# Tuning a Helical Minibinder Against a Glycosyltransferase

The target was a glycosyltransferase, or possibly one domain of it.

Target sequence: MRLSILMPVFNEEATLRKAVDRVLAVEFQEGVEIEFVIVNDGSRDRTREILDSLEDPRIRVFHQPRNQGKGAAISRAVQEATGDYVIICDADEEYRPSEIPSLLQPVLDEEAELVYGSRTFGSHTSFSYWYVLGNKGVNLITNILFNAYISDVETCFKLMPLSLYRSLGIREKGFGMEAEVTGKLLARGYRPYEVGISYKARTREEGKKITVKDGFEAIWILVRIRLREGTRTRPPKTPVS

Starting binder sequence: MSEEEKERVFARDLALALITILVMLGPDLDIEDFDELEENFQIYKKRSKNKKSKALFQYMIDLTRYYKEKKIKKQ

Backbone model:
């Protein structure tokens, strides 16, 4: 099995080397090969120099001509990827690459094809009250709209076949991308196998990734998907490519 | 739960989500967004299998039109 790990990067000169080293240090199960696809989203600091200095043969680096957004960087990474499976790994400290093998295990055991790393089962003490409430609200609406029972719509750690990800035709660039991915998977009848992950913020600043408005925009995206695509209870037998 | 009851529960829960979206995001929605919503609700109303679900989809149509008119008047 070949796993493509996708990392979008923009102006990360201070943290990039550490983020890369963390991924490269992960020990995967026997018979698993990794491809580490890093897309530089037109950085203006020394990010490009650092990336161009990387020599590990598992790394493939691509540079966007200008900043076009994280979603564009991920789309480029997906286009360049060659693995059987894909997962996005941001260059931040909230998610730990060492937990990726635990998401891969249900796939290797032939128990799942789509796997989410759920933060609901892990530590959460660094979240603000409002952030937690907003995330639960998005989860609740998603589960109602698609008759599903998933615990973390907005997790970064979504592991799936590369061909499945490509078939989704993801268009959202920001927070809405995570909701769009989940909404389209659920509309097509896919249901994720969920693995608990440890989630630990190490910053003393508030986790302001999701505002109230962002939460409602996610719900808006999910409603539109439900209305346009309907919902299935089982995936099609022959997924696109 | 019967298929009729499942349809009715879906329509009710969608109406609640719609109310929240229109209140919170209404100023940010374009006229085309309102037209898209109404078009989809008309389709669901036509395909609906019972009177209560049809009434809920009609309610969502009326609510969408109300917020559309409110946006037009605010311009």
């Amino acid at each position: 099995m070949r796993l493509s790990i996708l990392m979008p990067v923009f102006n990360e000169e201070a943290t990039l080397r550490k983020a890369v080293d963390r991924v490269l240090a992960v020990e995967f199960q026997e018979g698993v090969e990794i491809e580490f696809v890093i897309v530089n989203d037109g950085s203006r600091d020394r990010t490009r120099e650092i990336l161009d200095s990387l020599e590990d043969p598992r790394i493939r680096v691509f540079h966007q001509p200008r900043n076009q957004g994280k979603g564009a960087a991920i789309s480029r990474a997906v286009q360049e990827a060659t693995g059987d499976y894909v997962i996005i790994c941001d260059a931040d400290e909230e998610y730990r690459p060492s937990e990726i093998p635990s998401l891969l295990q249900p796939v290797l055991d032939e128990e799942a094809e789509l796997v989410y790393g759920s933060r609901t089962f892990g530590s959460h003490t660094s979240f603000s009250y409002w952030y937690v409430l907003g995330n639960k609200g998005v989860n609740l609406i998603t589960n109602i709209l698609f008759n599903a029972y998933i615990s973390d719509v907005e997790t970064c750690f979504k592991l799936m076949p590369l061909s499945l990800y490509r078939s989704l035709g993801i268009r959202e660039k920001g927070f809405g991308m995570e909701a769009e991915v989940t909404g389209k998977l659920l509309a097509r009848g896919y249901r994720p196998y969920e693995v608990g992950i440890s989630y630990k913020a190490r910053t003393r600043e508030e986790g302001k990734k999701i505002t109230v408005k962002d939460g409602f925009e996610a719900i808006w995206i999910l409603v539109r998907i439900r209305l346009r695509e309907g919902t299935r209870t089982r995936p099609p037998k022959t997924p696109v490519s | 739960m019967s298929e009729e009851e499942k349809e009715r529960v879906f329509a009710r829960d969608l109406a609640l989500a719609l109310i929240t979206i229109l209140v919170m995001l209404g100023p940010d929605l374009d006229i085309e967004d309102f037209d898209e919503l109404e078009e989809n609700f008309q389709i669901y109303k036509k395909r609906s299998k019972n009177k209560k679900s049809k009434a809920l989809f009609q309610y969502m149509i009326d609510l969408t039109r109300y917020y559309k008119e409110k946006k037009i008047k605010k311009q």

All structures and binding outcomes here were computed, and none was measured experimentally.

## Step 1: F10L and F41Q

Once F10L and F41Q were adopted, the binder was predicted to bind more loosely. Both removed aromatic rings, from helices 1 and 2 respectively. Neither this variant nor the starting design docked convincingly, so no contact could explain the decline. The starting design remained the current lead.

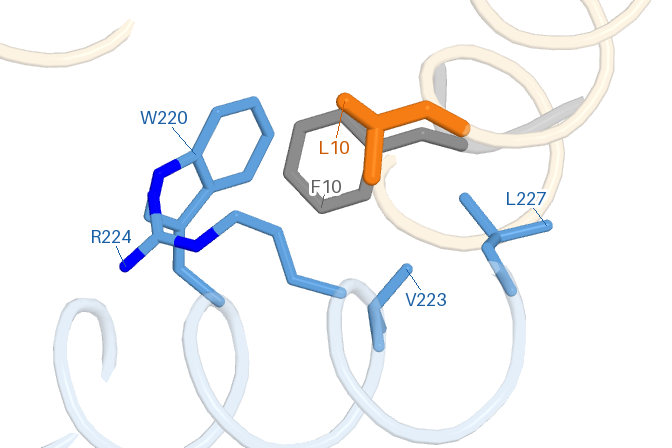
F10L near target W220, V223, R224 and L227, with the old binder overlaid on the new pose, the old side chain gray, the new one orange and target residues blue. Only one of the repeated predictions is pictured each time, with dashes for its possible hydrogen bonds; some don't hold up in repeat predictions, and the text doesn't count them.

## Step 2: L37K

Once L37K was made, the modelled interaction was undermined. A positive charge replaced a hydrophobic side chain in helix 2, but with no reliable pose the cause was unclear. L37 was retained.

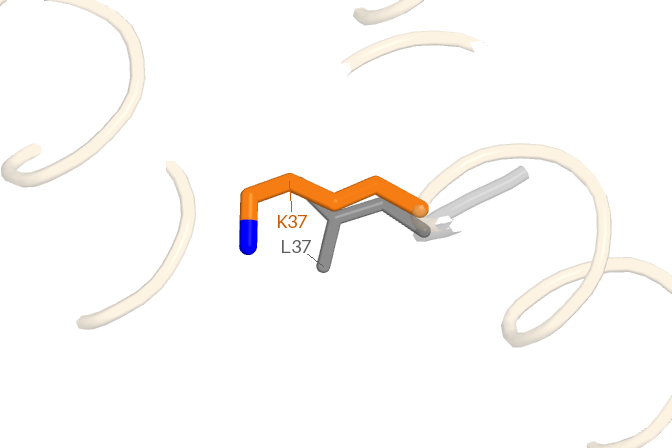
L37K, with the old binder overlaid on the new pose and no target residue near enough to draw.

## Step 3: F10W and M24S

Due to F10W and M24S, the predicted interaction was weakened. Helix 1 gained a larger ring and traded a long nonpolar side chain for a short polar one. Docking remained uncertain, and both changes were discarded.

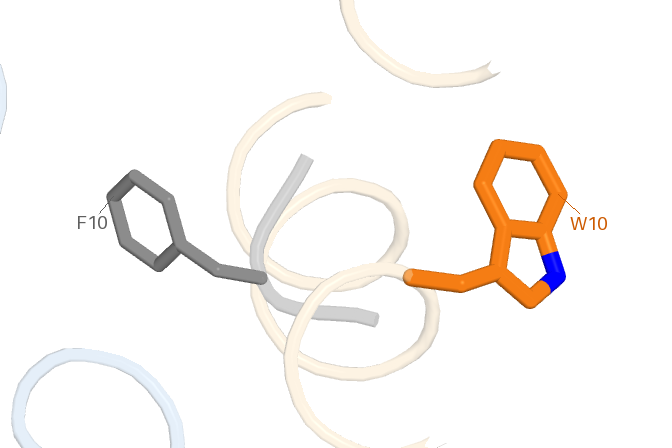
F10W, with the old binder overlaid on the new pose and no target residue within drawing range.

## Step 4: L25F

The bottom line on L25F was poorer predicted binding. A rigid ring in helix 1 yielded no dependable pose, and thus no contacts to interpret. L25 stayed.

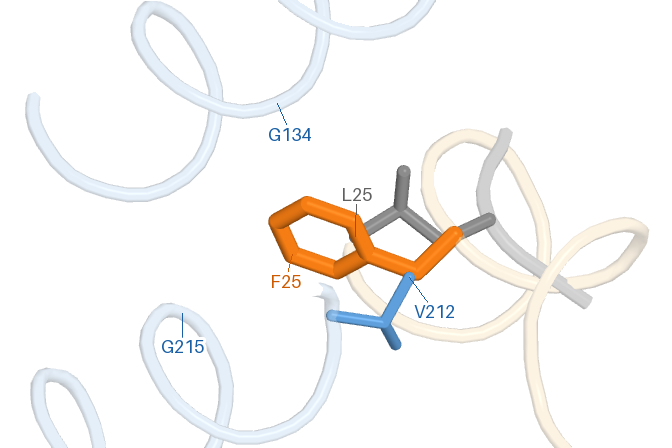
L25F near target G134, V212 and G215, with the old binder overlaid on the new pose.

## Step 5: L14I, A17G, M24Q and L37R

What L14I, A17G, M24Q and L37R did to predicted binding was weaken it. Isoleucine and glycine suit a helix less well than leucine and alanine, and the other changes replaced nonpolar side chains with polar ones. The pose was still unsettled, so no cause could be singled out, and all were dropped.

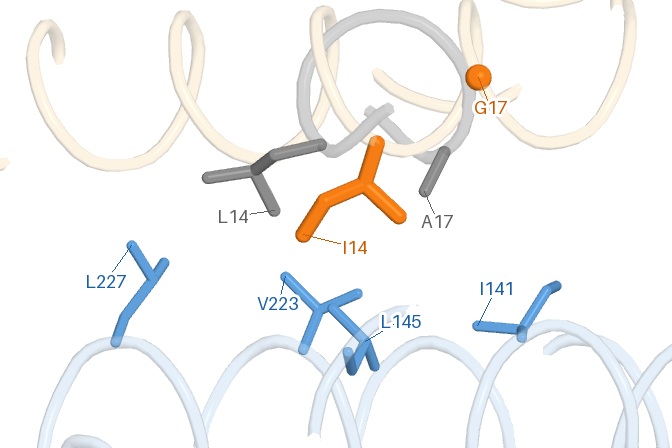
L14I and A17G with target I141, L145, V223 and L227.

## Step 6: I21F

With I21F adopted, the binder was expected to hold the target more loosely. The bulkier side chain in helix 1 left the placement as uncertain as before, and the starting design was kept.

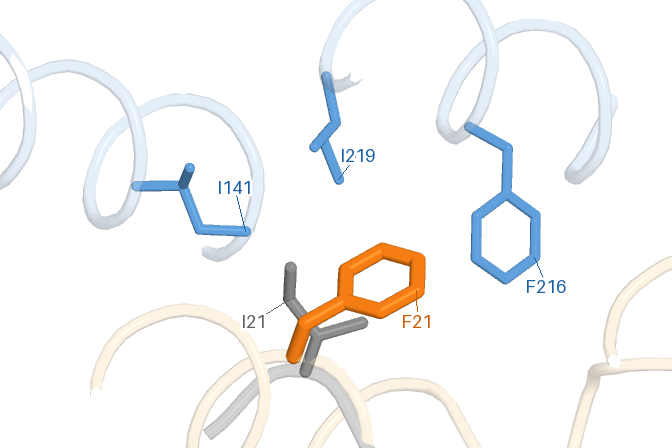
I21F near target I141, F216 and I219, with the old binder overlaid on the new pose.

## Step 7: I21V

Once I21V was made, the predicted interaction was strengthened. A credible pose appeared, with V21 resting against target I219 and W220. Since phenylalanine had done worse than isoleucine and valine did better, this hydrophobic spot probably had room for only a small side chain. The variant became the current lead.

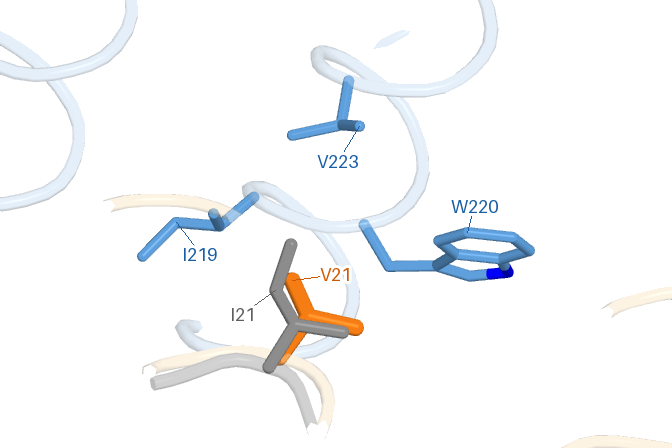
I21V with target I219, W220 and V223.

## Step 8: L16F and F57Y

Due to L16F and F57Y, the modelled interaction was reinforced. L16 in helix 1 had made no consistent contact, whereas F16 reached target I141. Position 57 in helix 3 had no lasting contact with either residue. The new hydrophobic packing was a plausible source of the gain, although the changes were not tested separately. Both were carried forward.

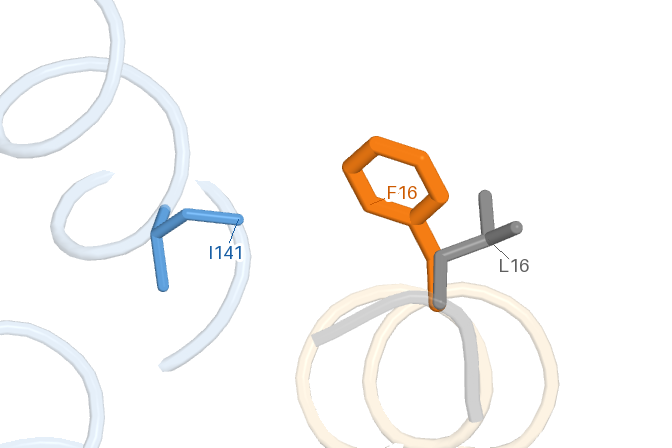
L16F with target I141.

## Step 9: T20S

The bottom line on T20S was improved predicted binding. Threonine and serine both lay against target F216. Elsewhere, binder L14 lost its packing on target L227, and binder Y44 lost its hydrogen bond to that residue's backbone. The contacts therefore did not explain the gain, though removing a methyl group may have eased the fit of helix 1. S20 joined the current lead.

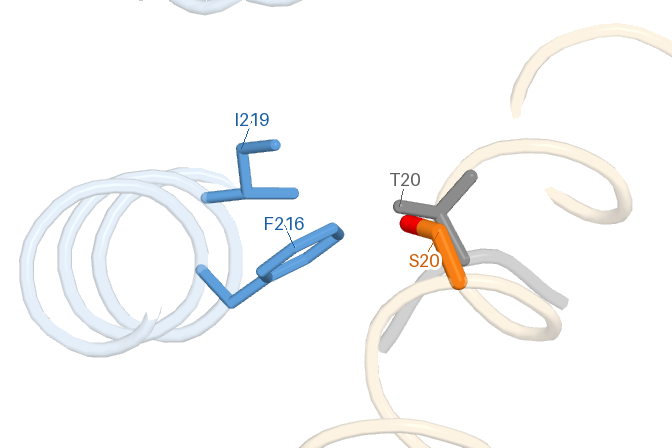
T20S with target F216 and I219.

## Step 10: L18V, D28E, D33E and F41L

What L18V, D28E, D33E and F41L did to predicted binding was strengthen it. In helix 2, D33 had only packed against target W220. The longer E33 kept that contact, hydrogen-bonded to W220 and formed a salt bridge with target R224. In helix 1, E28 preserved the salt bridge of D28 to target K213 and added packing against it.

V18 grazed target V223, where L18 had made no regular contact. L41 gave up the contact of F41 with target L227, while binder L14 regained its own. The reach of E33 offered an attractive explanation, but it was not isolated. All four changes were kept.

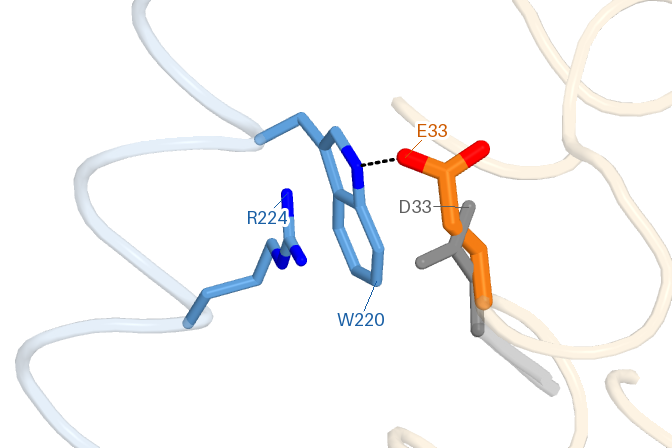
D33E with target W220 and R224.

## Step 11: M24L and L25I

Once M24L and L25I were adopted, the binder was predicted to bind more loosely. Position 24 still met target F216, and position 25 still met target F216 and E217. Unchanged partners left the loss unexplained, though side-chain shape may have mattered in this part of helix 1. The current lead kept M24 and L25.

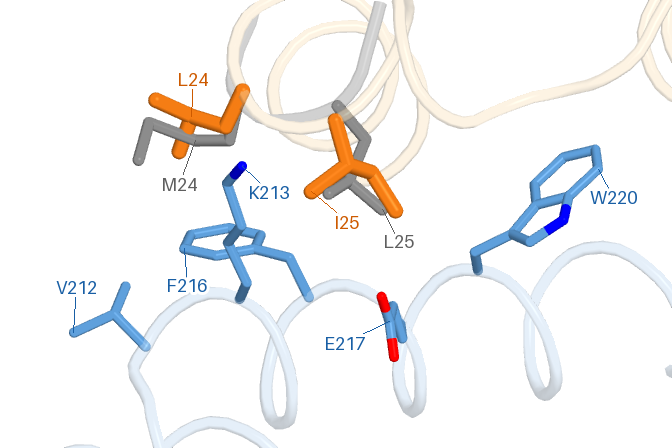
L25I and M24L with target V212, K213, F216, E217 and W220.

## Step 12: D13G

With D13G made, the computed interaction was strengthened. D13 in helix 1 had pressed against target I144, which glycine only brushed, and binder L14 gained packing on target V223. Removing a charged group from beside a hydrophobic residue may have let the helix settle more favorably, despite glycine's usual cost to helical stability. G13 was carried forward.

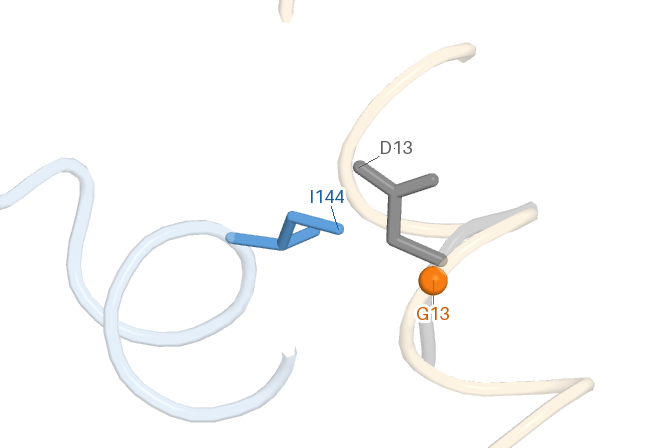
D13G with target I144.

## Step 13: Y44F

Under Y44F, the predicted interaction was essentially undisturbed. Y44 in helix 2 had hydrogen-bonded to the side chain and backbone of target R226. F44 lost those bonds but still packed against target L227, suggesting that the hydroxyl added little net benefit. The current lead retained Y44.

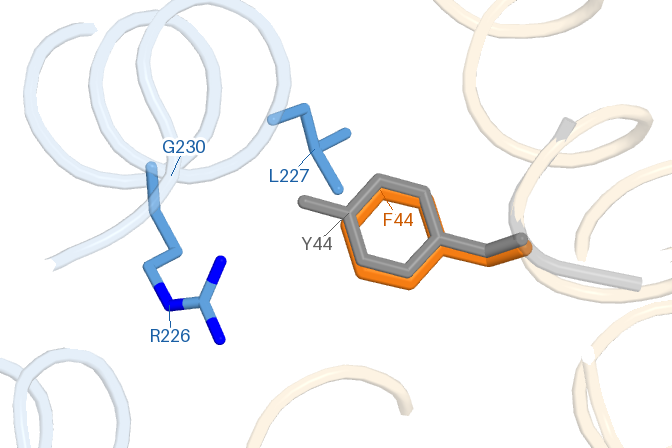
Y44F with target R226, L227 and G230.

## Step 14: N40D

The bottom line on N40D was predicted binding largely unaffected. N40 in helix 2 had touched target L227, and D40 added packing and a salt bridge with target R228. Binder E36 also gained packing on R228, and binder Y44 recovered its hydrogen bond to the L227 backbone. These additions brought no clear benefit, perhaps because charged groups must shed water to pair. N40 stayed.

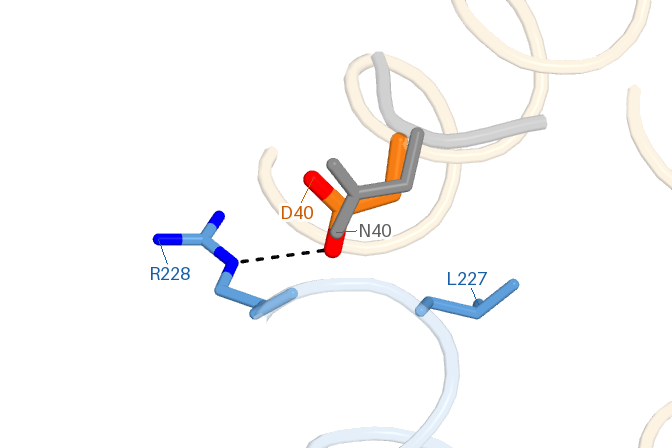
N40D with target L227 and R228.

## Step 15: E28K

What E28K did to predicted binding was leave it about as it was. E28 had packed against target K213 and formed a salt bridge with it, but also sat near the negative charge of target E217. K28 hardly reached K213, so an attraction and a repulsion disappeared together and may have cancelled. E28 was retained.

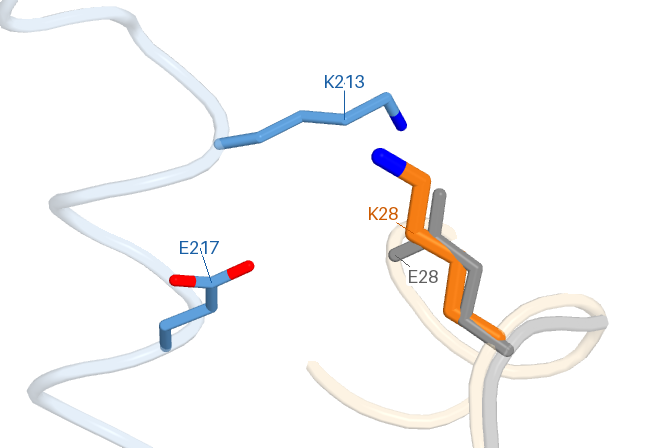
E28K with target K213 and E217.

## Step 16: V18F, L29V, E36G and N40A

Once V18F, L29V, E36G and N40A were adopted, the binder was predicted to bind far more loosely, and no trustworthy pose remained. In the current lead, V18 skimmed target V223, the loop residue L29 packed on target W220, E36 formed salt bridges with target R224 and R228, and N40 touched target L227. Crowding by F18, shorter reach at 29 and 40, or the loss of charge and helical stability at 36 could each have contributed. The whole set was rejected.

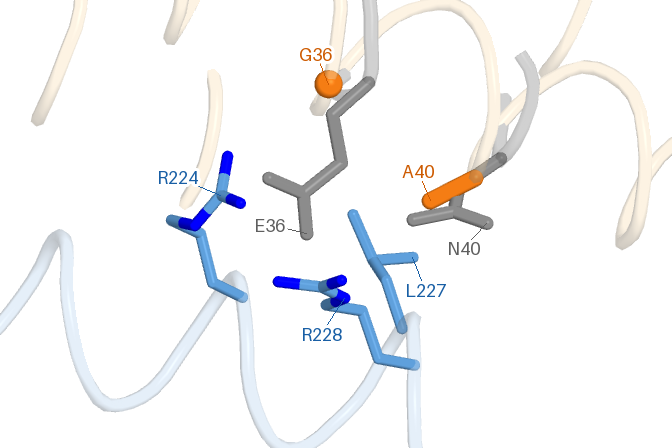
N40A and E36G with target R224, L227 and R228.

## Step 17: K6Q, E28D, N40L and A55E

Once K6Q, E28D, N40L and A55E were made, the modelled interaction remained much as in the current lead. Positions 6 and 55, in helices 1 and 3, had no persistent target contact before or after. D28 kept the salt bridge to target K213 but lost both the packing and the close approach to target E217. L40 touched target R228 as well as L227. Binder Y44 gained a hydrogen bond to the L227 backbone, while binder E36 lost its salt bridge to target R224. Gains and losses may have balanced, and none of the changes was kept.

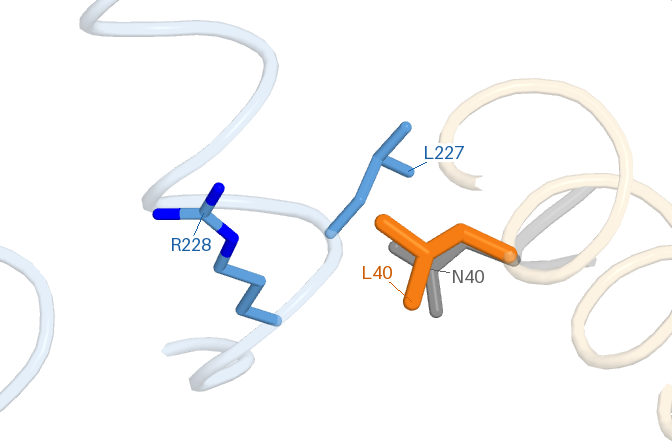
N40L with target L227 and R228.

## The resulting design

The best design overall came from step 12 and carried D13G, L16F, L18V, T20S, I21V, D28E, D33E, F41L and F57Y. It had a confidently modelled interface and was predicted to bind far better than the starting design.

Final binder sequence: MSEEEKERVFARGLAFAVISVLVMLGPELDIEEFDELEENLQIYKKRSKNKKSKALYQYMIDLTRYYKEKKIKKQ

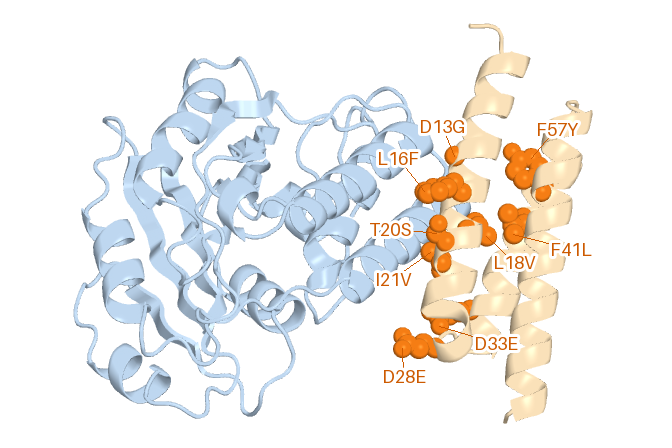
The final complex, with the target pale blue, the binder pale orange and side chains that differ from the start as orange spheres.

## What this target wants from a binder

The predictions favored nonpolar coverage of a helical, largely hydrophobic patch on the target. From binder helix 1, F10 and L14 covered target L145, with L14 extending to V223 and L227. Binder F16 met target I141, and binder M24 and L25 lay against target F216. Compact side chains were preferred nearby: glycine at 13, serine at 20 and valine at 21, facing target I144, F216 and I219 with W220, respectively.

Target W220 was also enclosed by binder L29, L37 and E33. Acidic side chains at binder positions 33 and 36 complemented target R224 and R228, and an aromatic ring at 44, with or without a hydroxyl, covered target L227. Positions 28 and 40 were more forgiving, and adding a salt bridge at 40 offered no predicted advantage.

The predictions argued against phenylalanine at 21 or 25 and a positive charge at 37, although these were judged without a reliable pose. They also disfavored combining leucine at 24 with isoleucine at 25 and, most strongly, enlarging position 18 while shortening 29, 36 and 40.